# Reading a Minibinder Interface on a Moss DUF1579 Protein

A phenylalanine sits among cysteines in a loop of our target, a DUF1579 domain-containing protein from Bryopsida. That loop and a neighboring stretch of β-sheet form the site for an 86-residue minibinder. Every structure and binding outcome here is a prediction, with no experiment behind it.

Target sequence: MGCNCSKTPPPEEFRKAVGTWRGTNSEGATVTFVLFSEGSFYYARESGSTKVSYQGPINKWSGGNFDSKPCCFCSWHFELDKPVDGPDGLTMEVNGVRLNYAGIPSVIA

Starting binder: GVEVTFRAEGDFFVLEFRGENGARIVIYIKAAAGSEASMEEFARRVDKFLTPEEKKQLRKVAEYAKEKSDEKDAFIVAFVDDFLRQ

Computed backbone of the complex, before any changes:
């Protein structure tokens, strides 16, 4: 059963969001976000002895916000702002966490 | 469907949910040195680490996985039961 059969690429205005993004949230956890040009993502949050990661297809975009459904009845929601230049390079917020551009899309364990 | 695995990798316990089209949810918990590991403690640490929204979605996935598991996956069922009680 293919509830999540298709991938939806990022809208044109978010093409610069394609890449690897890394930062630290307010609790000190390392956050990694990767957006692929074909419409898939990777997200990870790691703090000391605990890590969680999600990955999969992006099913739907609304501006810079997207949803991914790993199954028919559940959904991960992500909210991106447009990347902006800053004093320490290109940055983008992902679900309220400011991340720094770290290169082309790549997931390294 | 959703496939669930639980394994040890080095110092980590790894719980993985695999969905369709390459979707994955992976949770790593490092065993604390000198403390007694239990499924209840593992579930508690997962509950404390996740945001309310992450817990909401993971509960849906866990319920589905439990419904589709058979009796030989008793460890996964035990984890899901403990996690759902948090």
């Amino acid at each position: 059963m293919g509830c999540n059969c298709s991938k939806t690429p990022p809208p044109e205005e978010f093409r610069k969001a394609v890449g690897t993004w890394r930062g630290t949230n307010s609790e000190g956890a390392t956050v990694t976000f990767v957006l692929f040009s074909e419409g898939s993502f990777y997200y990870a949050r790691e703090s000391g002895s605990t890590k969680v990661s999600y990955q999969g297809p992006i099913n739907k975009w609304s501006g810079g916000n997207f949803d991914s459904k790993p199954c028919c009845f559940c959904s991960w929601h992500f909210e991106l702002d447009k990347p902006v230049d800053g004093p320490d390079g290109l940055t983008m917020e992902v679900n309220g966490v400011r991340l720094n551009y770290a290169g082309i899309p790549s997931v390294i364990a | 469907g959703v496939e669930v695995t639980f394994r040890a990798e080095g110092d980590f316990f790894v719980l993985e949910f695999r969905g369709e089209n390459g979707a994955r949810i992976v949770i790593y918990i490092k065993a604390a040195a000198g403390s007694e590991a239990s499924m209840e403690e593992f579930a508690r640490r997962v509950d404390k680490f996740l945001t309310p929204e992450e817990k909401k979605q993971l509960r849906k996935v866990a319920e589905y996985a439990k419904e589709k598991s058979d009796e030989k996956d008793a460890f996964i069922v035990a984890f899901v039961d403990d996690f759902l009680r948090q």

In the starting model, the binder's third strand pairs with target residues 49–55, while its second helix lies against target F73 and C74. All substitutions are in the binder, and each variant is compared with the parent sequence, the best design so far.

## The paired strand and the second helix

Problem: Is I27F+Q57H predicted to enhance affinity, reduce it, or be neutral?

Solution: To reduce it sharply. On the paired strand, F27 reaches target V52, which isoleucine only grazed. On the helix, H57 keeps the hydrogen bond to target S75's backbone but loses glutamine's contacts with C74 and W76. Poorer loop coverage may contribute, as may the bulkier F27.

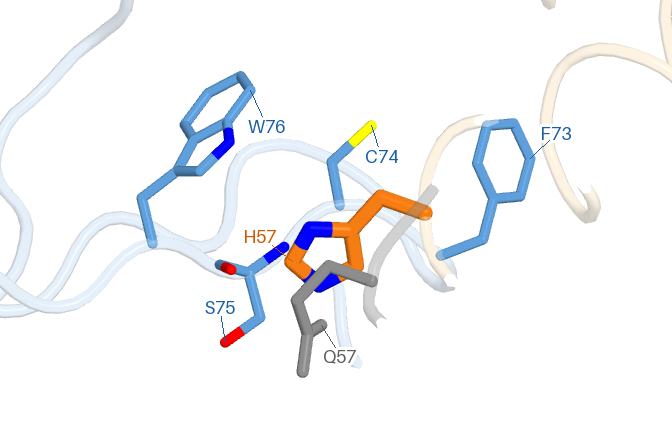
Q57H beside target F73, C74, S75 and W76, with the old side chain gray, the new one orange and target residues blue. Throughout, dashed lines are the polar contacts of just the one model drawn; a bond that most other predictions lack is treated as absent in the text.

Problem: Where does V26I+R85S stand against the parent sequence in predicted binding?

Solution: Level, so we keep the parent. Position 26 bonds to target S53 through its backbone, which either β-branched residue can do. Position 85, on the third helix, has no lasting target contact as arginine or serine.

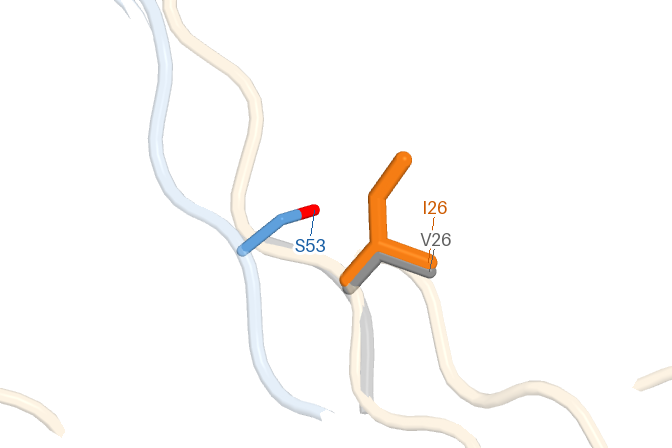
V26I beside target S53.

Problem: Does G19F+V61L leave predicted binding intact?

Solution: Yes, and improves it, giving us a new parent sequence. On the second strand, glycine hardly reached target P70, whereas F19 lies against P70 and C71. Position 61 trades target C74 for F73, and binder N21 gains contacts with target P57, K69 and P70. Covering more nonpolar surface plausibly helps, though we cannot divide the credit.

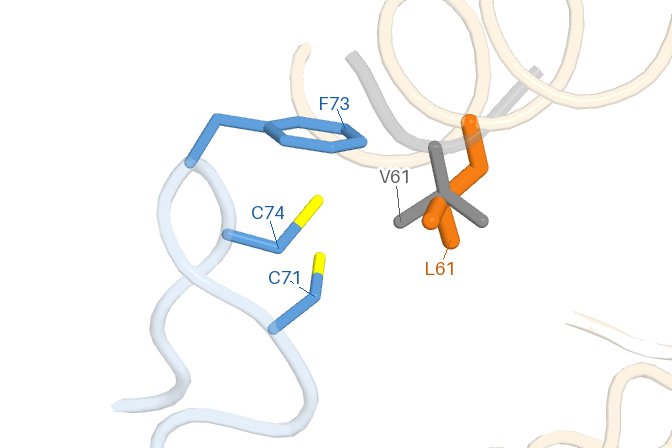
V61L beside target C71, F73 and C74.

## The linker between helices and its surroundings

Problem: How would you classify the predicted effect of L50I+Y64H on affinity?

Solution: Neutral. In the linker, I50 gives up leucine's contact with target V52 and only brushes target R45. On the second helix, H64 meets target F73 as tyrosine did. Both substitutions retain some of the original character, branched hydrocarbon or ring, which may explain the tolerance.

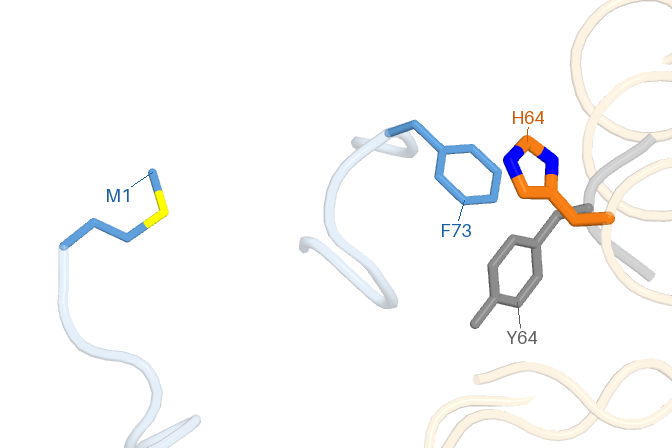
Y64H beside target M1 and F73.

Problem: Is L50A+L61R ahead of, behind or level with the parent in modelled binding?

Solution: Far behind. A50 loses target V52, and R61 shifts from target F73 to C74. Since I50 also lost V52 without penalty, likelier causes are the reduced bulk at 50 or the charge placed against a nonpolar loop.

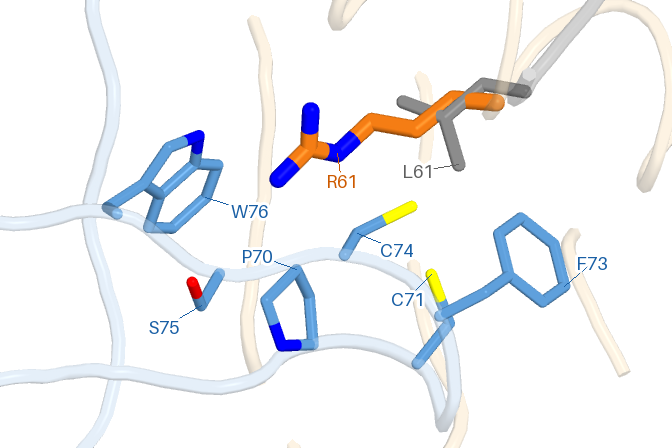
L61R beside target P70, C71, F73, C74, S75 and W76.

## Along the sheet edge

Problem: Does predicted binding survive I25Q+I29V?

Solution: Yes, and it improves, so this variant becomes the parent sequence. On the paired strand, Q25 rests against target Y54 and W76 just as isoleucine did, while the shorter V29 draws back from target T50. Binder F49 gains a backbone hydrogen bond to target R45, and L61 loses its hold on target F73. These contacts offer no clear explanation for the gain.

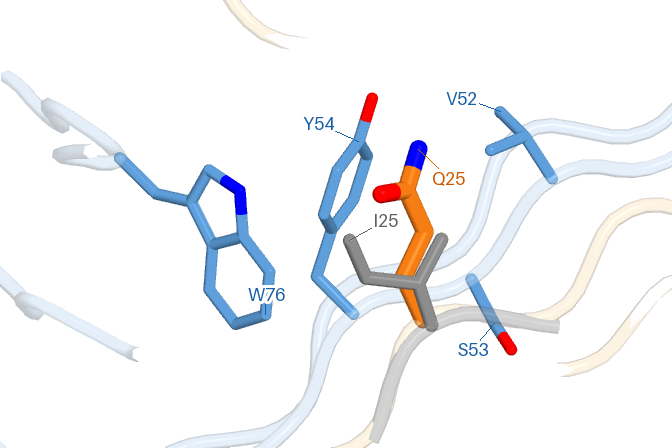
I25Q beside target V52, S53, Y54 and W76.

Problem: Would you call F12W+K68S enhancing, reducing or neutral for predicted affinity?

Solution: Neutral. On the second strand, the larger W12 reaches target S49 and T50, where phenylalanine only skimmed G48 and S49. Position 68, on the second helix, has no steady contact either way. Added contact need not improve a design.

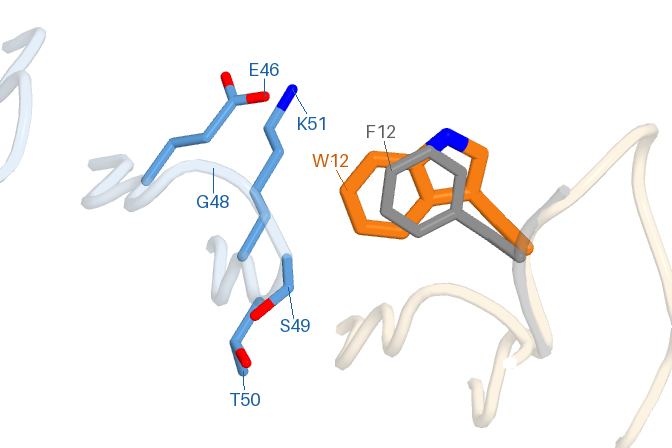
F12W beside target E46, G48, S49, T50 and K51.

Problem: Where does N21G+E54Q fall relative to the parent in computed binding?

Solution: Far behind, and the binder adopts a different pose. In its loop, N21 touched target C5, P57 and P70 and hydrogen-bonded to K69's backbone. On the second helix, E54 formed a salt bridge with target R45 and a hydrogen bond with target Y54. Neither replacement keeps a steady contact, so removing the asparagine side chain, the negative charge, or both probably unseats the binder.

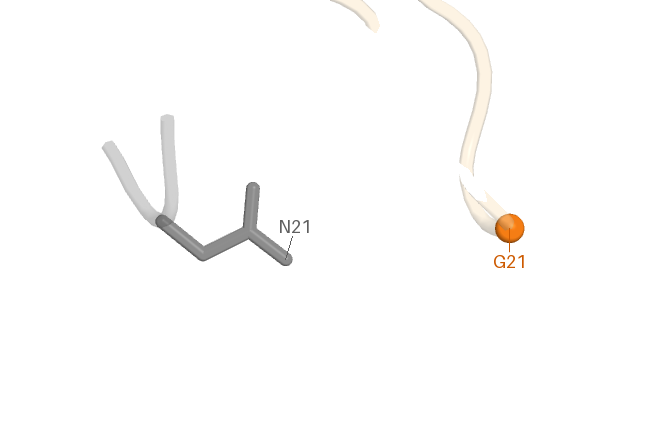
N21G, with the old binder laid onto the new pose and no target residue close enough to draw.

Problem: Does Q25F+Y64D preserve predicted binding?

Solution: Yes, essentially untouched, and the parent stays. F25 keeps target Y54 and W76 and adds V52, while D64 lets go of target F73. Either both positions are permissive or a gain offsets a loss.

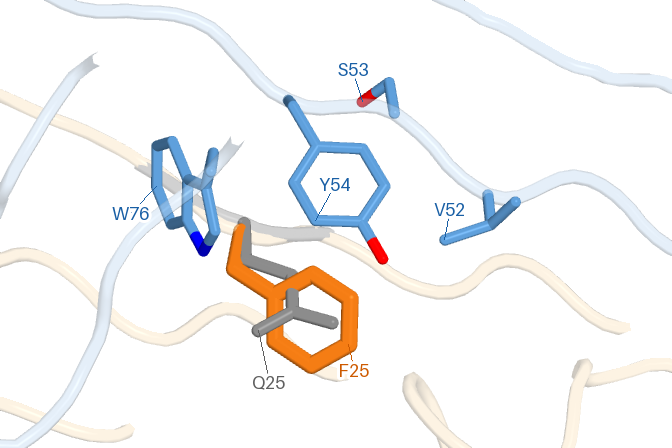
Q25F beside target V52, S53, Y54 and W76.

Problem: Which label fits K30R+L50W: predicted to enhance, reduce or leave affinity unchanged?

Solution: To reduce it, heavily. On the paired strand, R30 keeps lysine's backbone bond and contact with target S49, and W50 still meets target V52. The contacts do not explain the drop, although tryptophan may be too large for the linker.

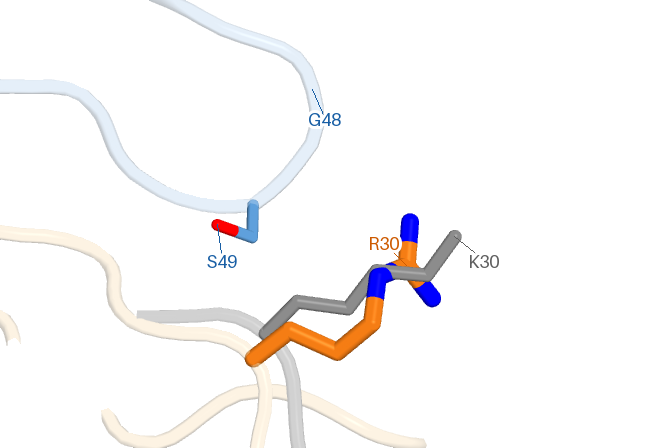
K30R beside target G48 and S49.

## The first helix and the neighboring strands

Problem: How does R45F+T51R compare with the parent in predicted binding?

Solution: Level. On the first helix, binder F45 gives up arginine's hydrogen bond to target S49. In the linker, R51 forms a salt bridge with target E27 but also crowds the like-charged target R45, which threonine merely grazed. Attraction and repulsion may cancel.

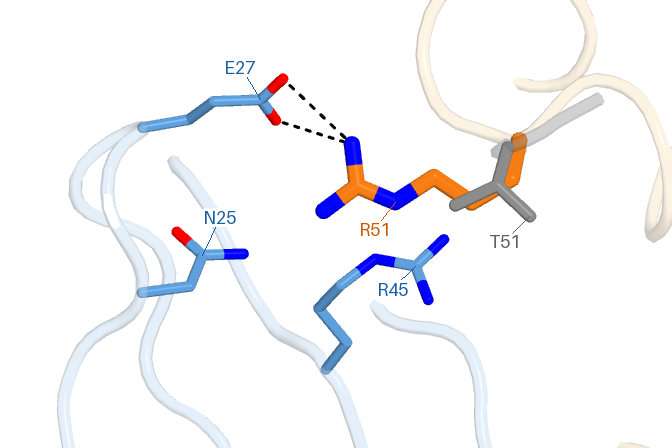
T51R beside target N25, E27 and R45.

Problem: Is predicted binding intact after F19V+R45F?

Solution: No, it is severely impaired, and the pose shifts. F19 covered target P70, C71 and W76, but V19 holds none of them, and binder N21 loses target P57, K69 and P70. F45 again lacks the bond to target S49. Because R45F was tolerated alongside T51R, suspicion falls mainly on the missing ring at 19.

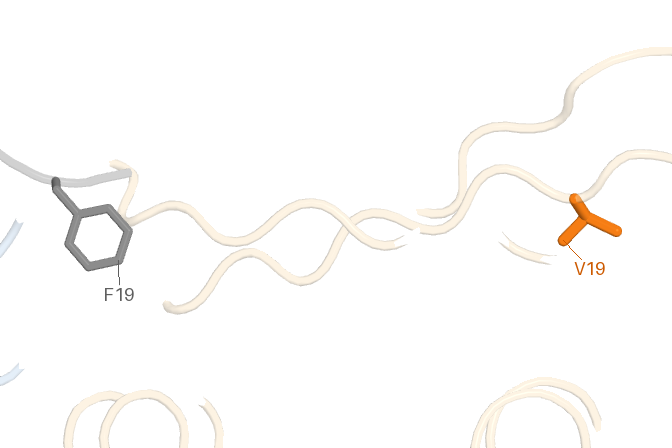
F19V, with the old binder laid onto the new pose and no target residue close enough to draw.

Problem: How should we classify V29T+Y64M for predicted affinity?

Solution: Affinity-reducing. T29 hydrogen-bonds to target T50 and the backbone of S49, both of which valine scarcely touched, and M64 stays against target F73. Binder N21 loses target P70. The cause is unclear, but new hydrogen bonds may not repay the cost of taking a hydroxyl out of water.

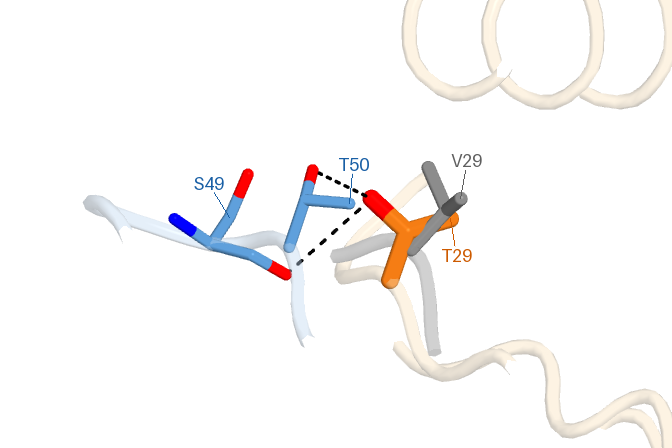
V29T beside target S49 and T50.

Problem: Where would you place F19G+V26H against the parent in modelled binding?

Solution: Behind. H26 keeps the backbone bond to target S53. G19, however, loses target C71 and W76 and only brushes P70, while binder N21 lets go of target K69 and P70. As with V19, this suggests the ring supports the adjacent binder loop, though H26 may share responsibility.

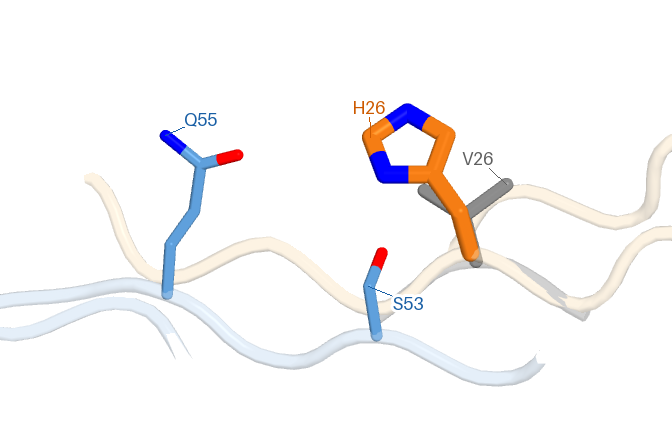
V26H beside target S53 and Q55.

Problem: Does I27N+Y28W leave predicted binding intact?

Solution: No, it is greatly impaired, and no reliable arrangement of the complex emerges. In the parent, I27 lightly touches target K51 and V52, and Y28 pairs backbones with K51 and lies against it. Asparagine favors strands less than isoleucine does and might disrupt this pairing, but tryptophan's part cannot be separated.

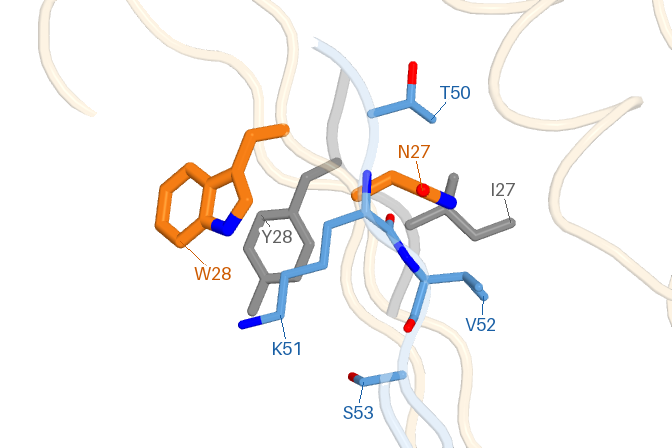
Y28W and I27N, laid onto the earlier design's pose beside target T50, K51, V52 and S53.

## Around the target's arginine and its loops

Problem: Is F49W+Y64W expected to enhance affinity, reduce it, or be neutral?

Solution: To be neutral. On the first helix, W49 keeps target R45, E46, T50 and V52, trades K51 for S47, and loses the backbone bond to R45. W64 still meets target F73. Both positions appear to have room for a larger aromatic ring.

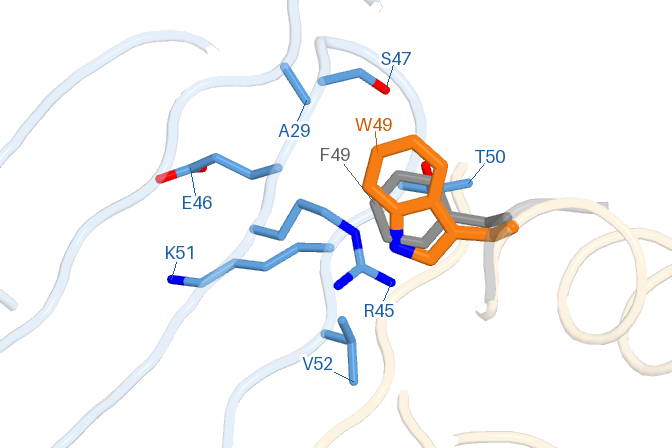
F49W beside target A29, R45, E46, S47, T50, K51 and V52.

Problem: Where does N21P+L50Q stand in predicted binding?

Solution: Far behind the parent. P21 retains only target C5 and cannot donate asparagine's hydrogen bond to K69, while binder A23 loses target P70. Polar Q50 only skims target V52, where leucine sat firmly. Both positions have appeared in other steep declines, so either could be responsible.

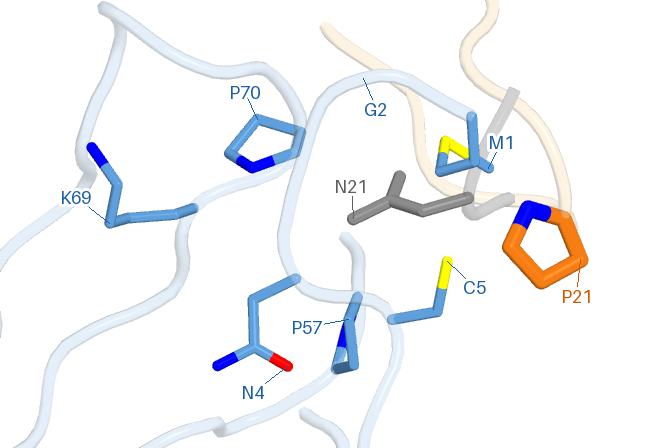
N21P beside target M1, G2, N4, C5, P57, K69 and P70.

Problem: Does predicted binding hold up under Y28L+F49L?

Solution: No, it is impaired. L28 preserves tyrosine's backbone bond and contact with target K51. L49 keeps target T50, K51, V52 and the backbone bond to R45, but no longer lies against R45 and E46. With tryptophan tolerated here, a broad ring may matter, though position 28 also loses its ring.

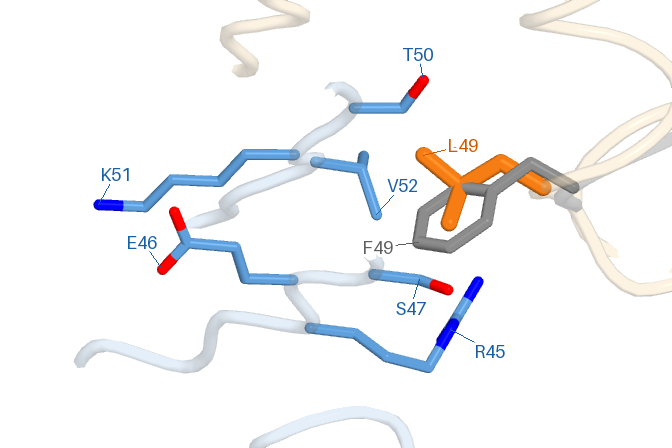
F49L beside target R45, E46, S47, T50, K51 and V52.

Problem: How would you classify E54L+L61W for predicted affinity?

Solution: Affinity-reducing. L54 loses glutamate's salt bridge to target R45 and hydrogen bond to Y54, meeting target F73 and C74 instead. W61 lacks even leucine's light touch on that loop, and binder F49 loses target R45 and E46. As with Q54, the missing charge is a plausible cause, but it is never tested alone.

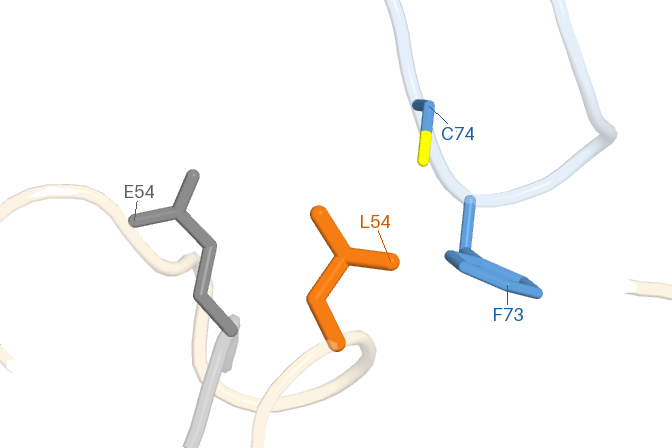
E54L beside target F73 and C74, with the old binder laid onto the new pose.

## What the target wants

The best design carries G19F+V61L and I25Q+I29V. It is predicted to bind better than the start, with a confidently modelled interface.

Final binder: GVEVTFRAEGDFFVLEFRFENGARQVIYVKAAAGSEASMEEFARRVDKFLTPEEKKQLRKLAEYAKEKSDEKDAFIVAFVDDFLRQ

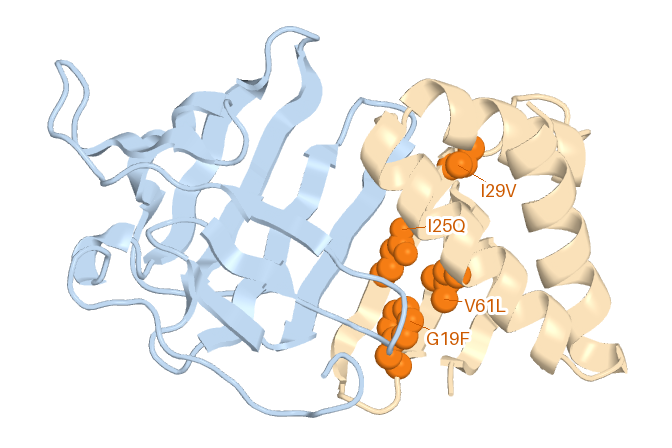
The final complex, with the target pale blue, the binder pale orange and side chains that differ from the start shown as orange spheres.

The predictions favor a strand whose backbone, at binder positions 24, 26, 28 and 30, pairs with target Q55, S53, K51 and S49. At one end, they favor phenylalanine at 19 against target P70, C71 and W76, with asparagine at 21 bonding to K69's backbone. Toward the other, they favor an aromatic ring at 49, leucine or isoleucine at 50, and glutamate at 54 facing target R45 and Y54. Binder Q57, K60 and Y64 line the target's S75 and F73, with leucine at 61 nearby. Positions 25 and 64 accept varied side chains.

Since substitutions come in pairs, the cautions are inferences. The predictions argue against shrinking 19, removing the amide at 21, neutralizing 54, replacing I27 with phenylalanine or asparagine, putting arginine or tryptophan at 61, and making 50 tiny, polar or very bulky.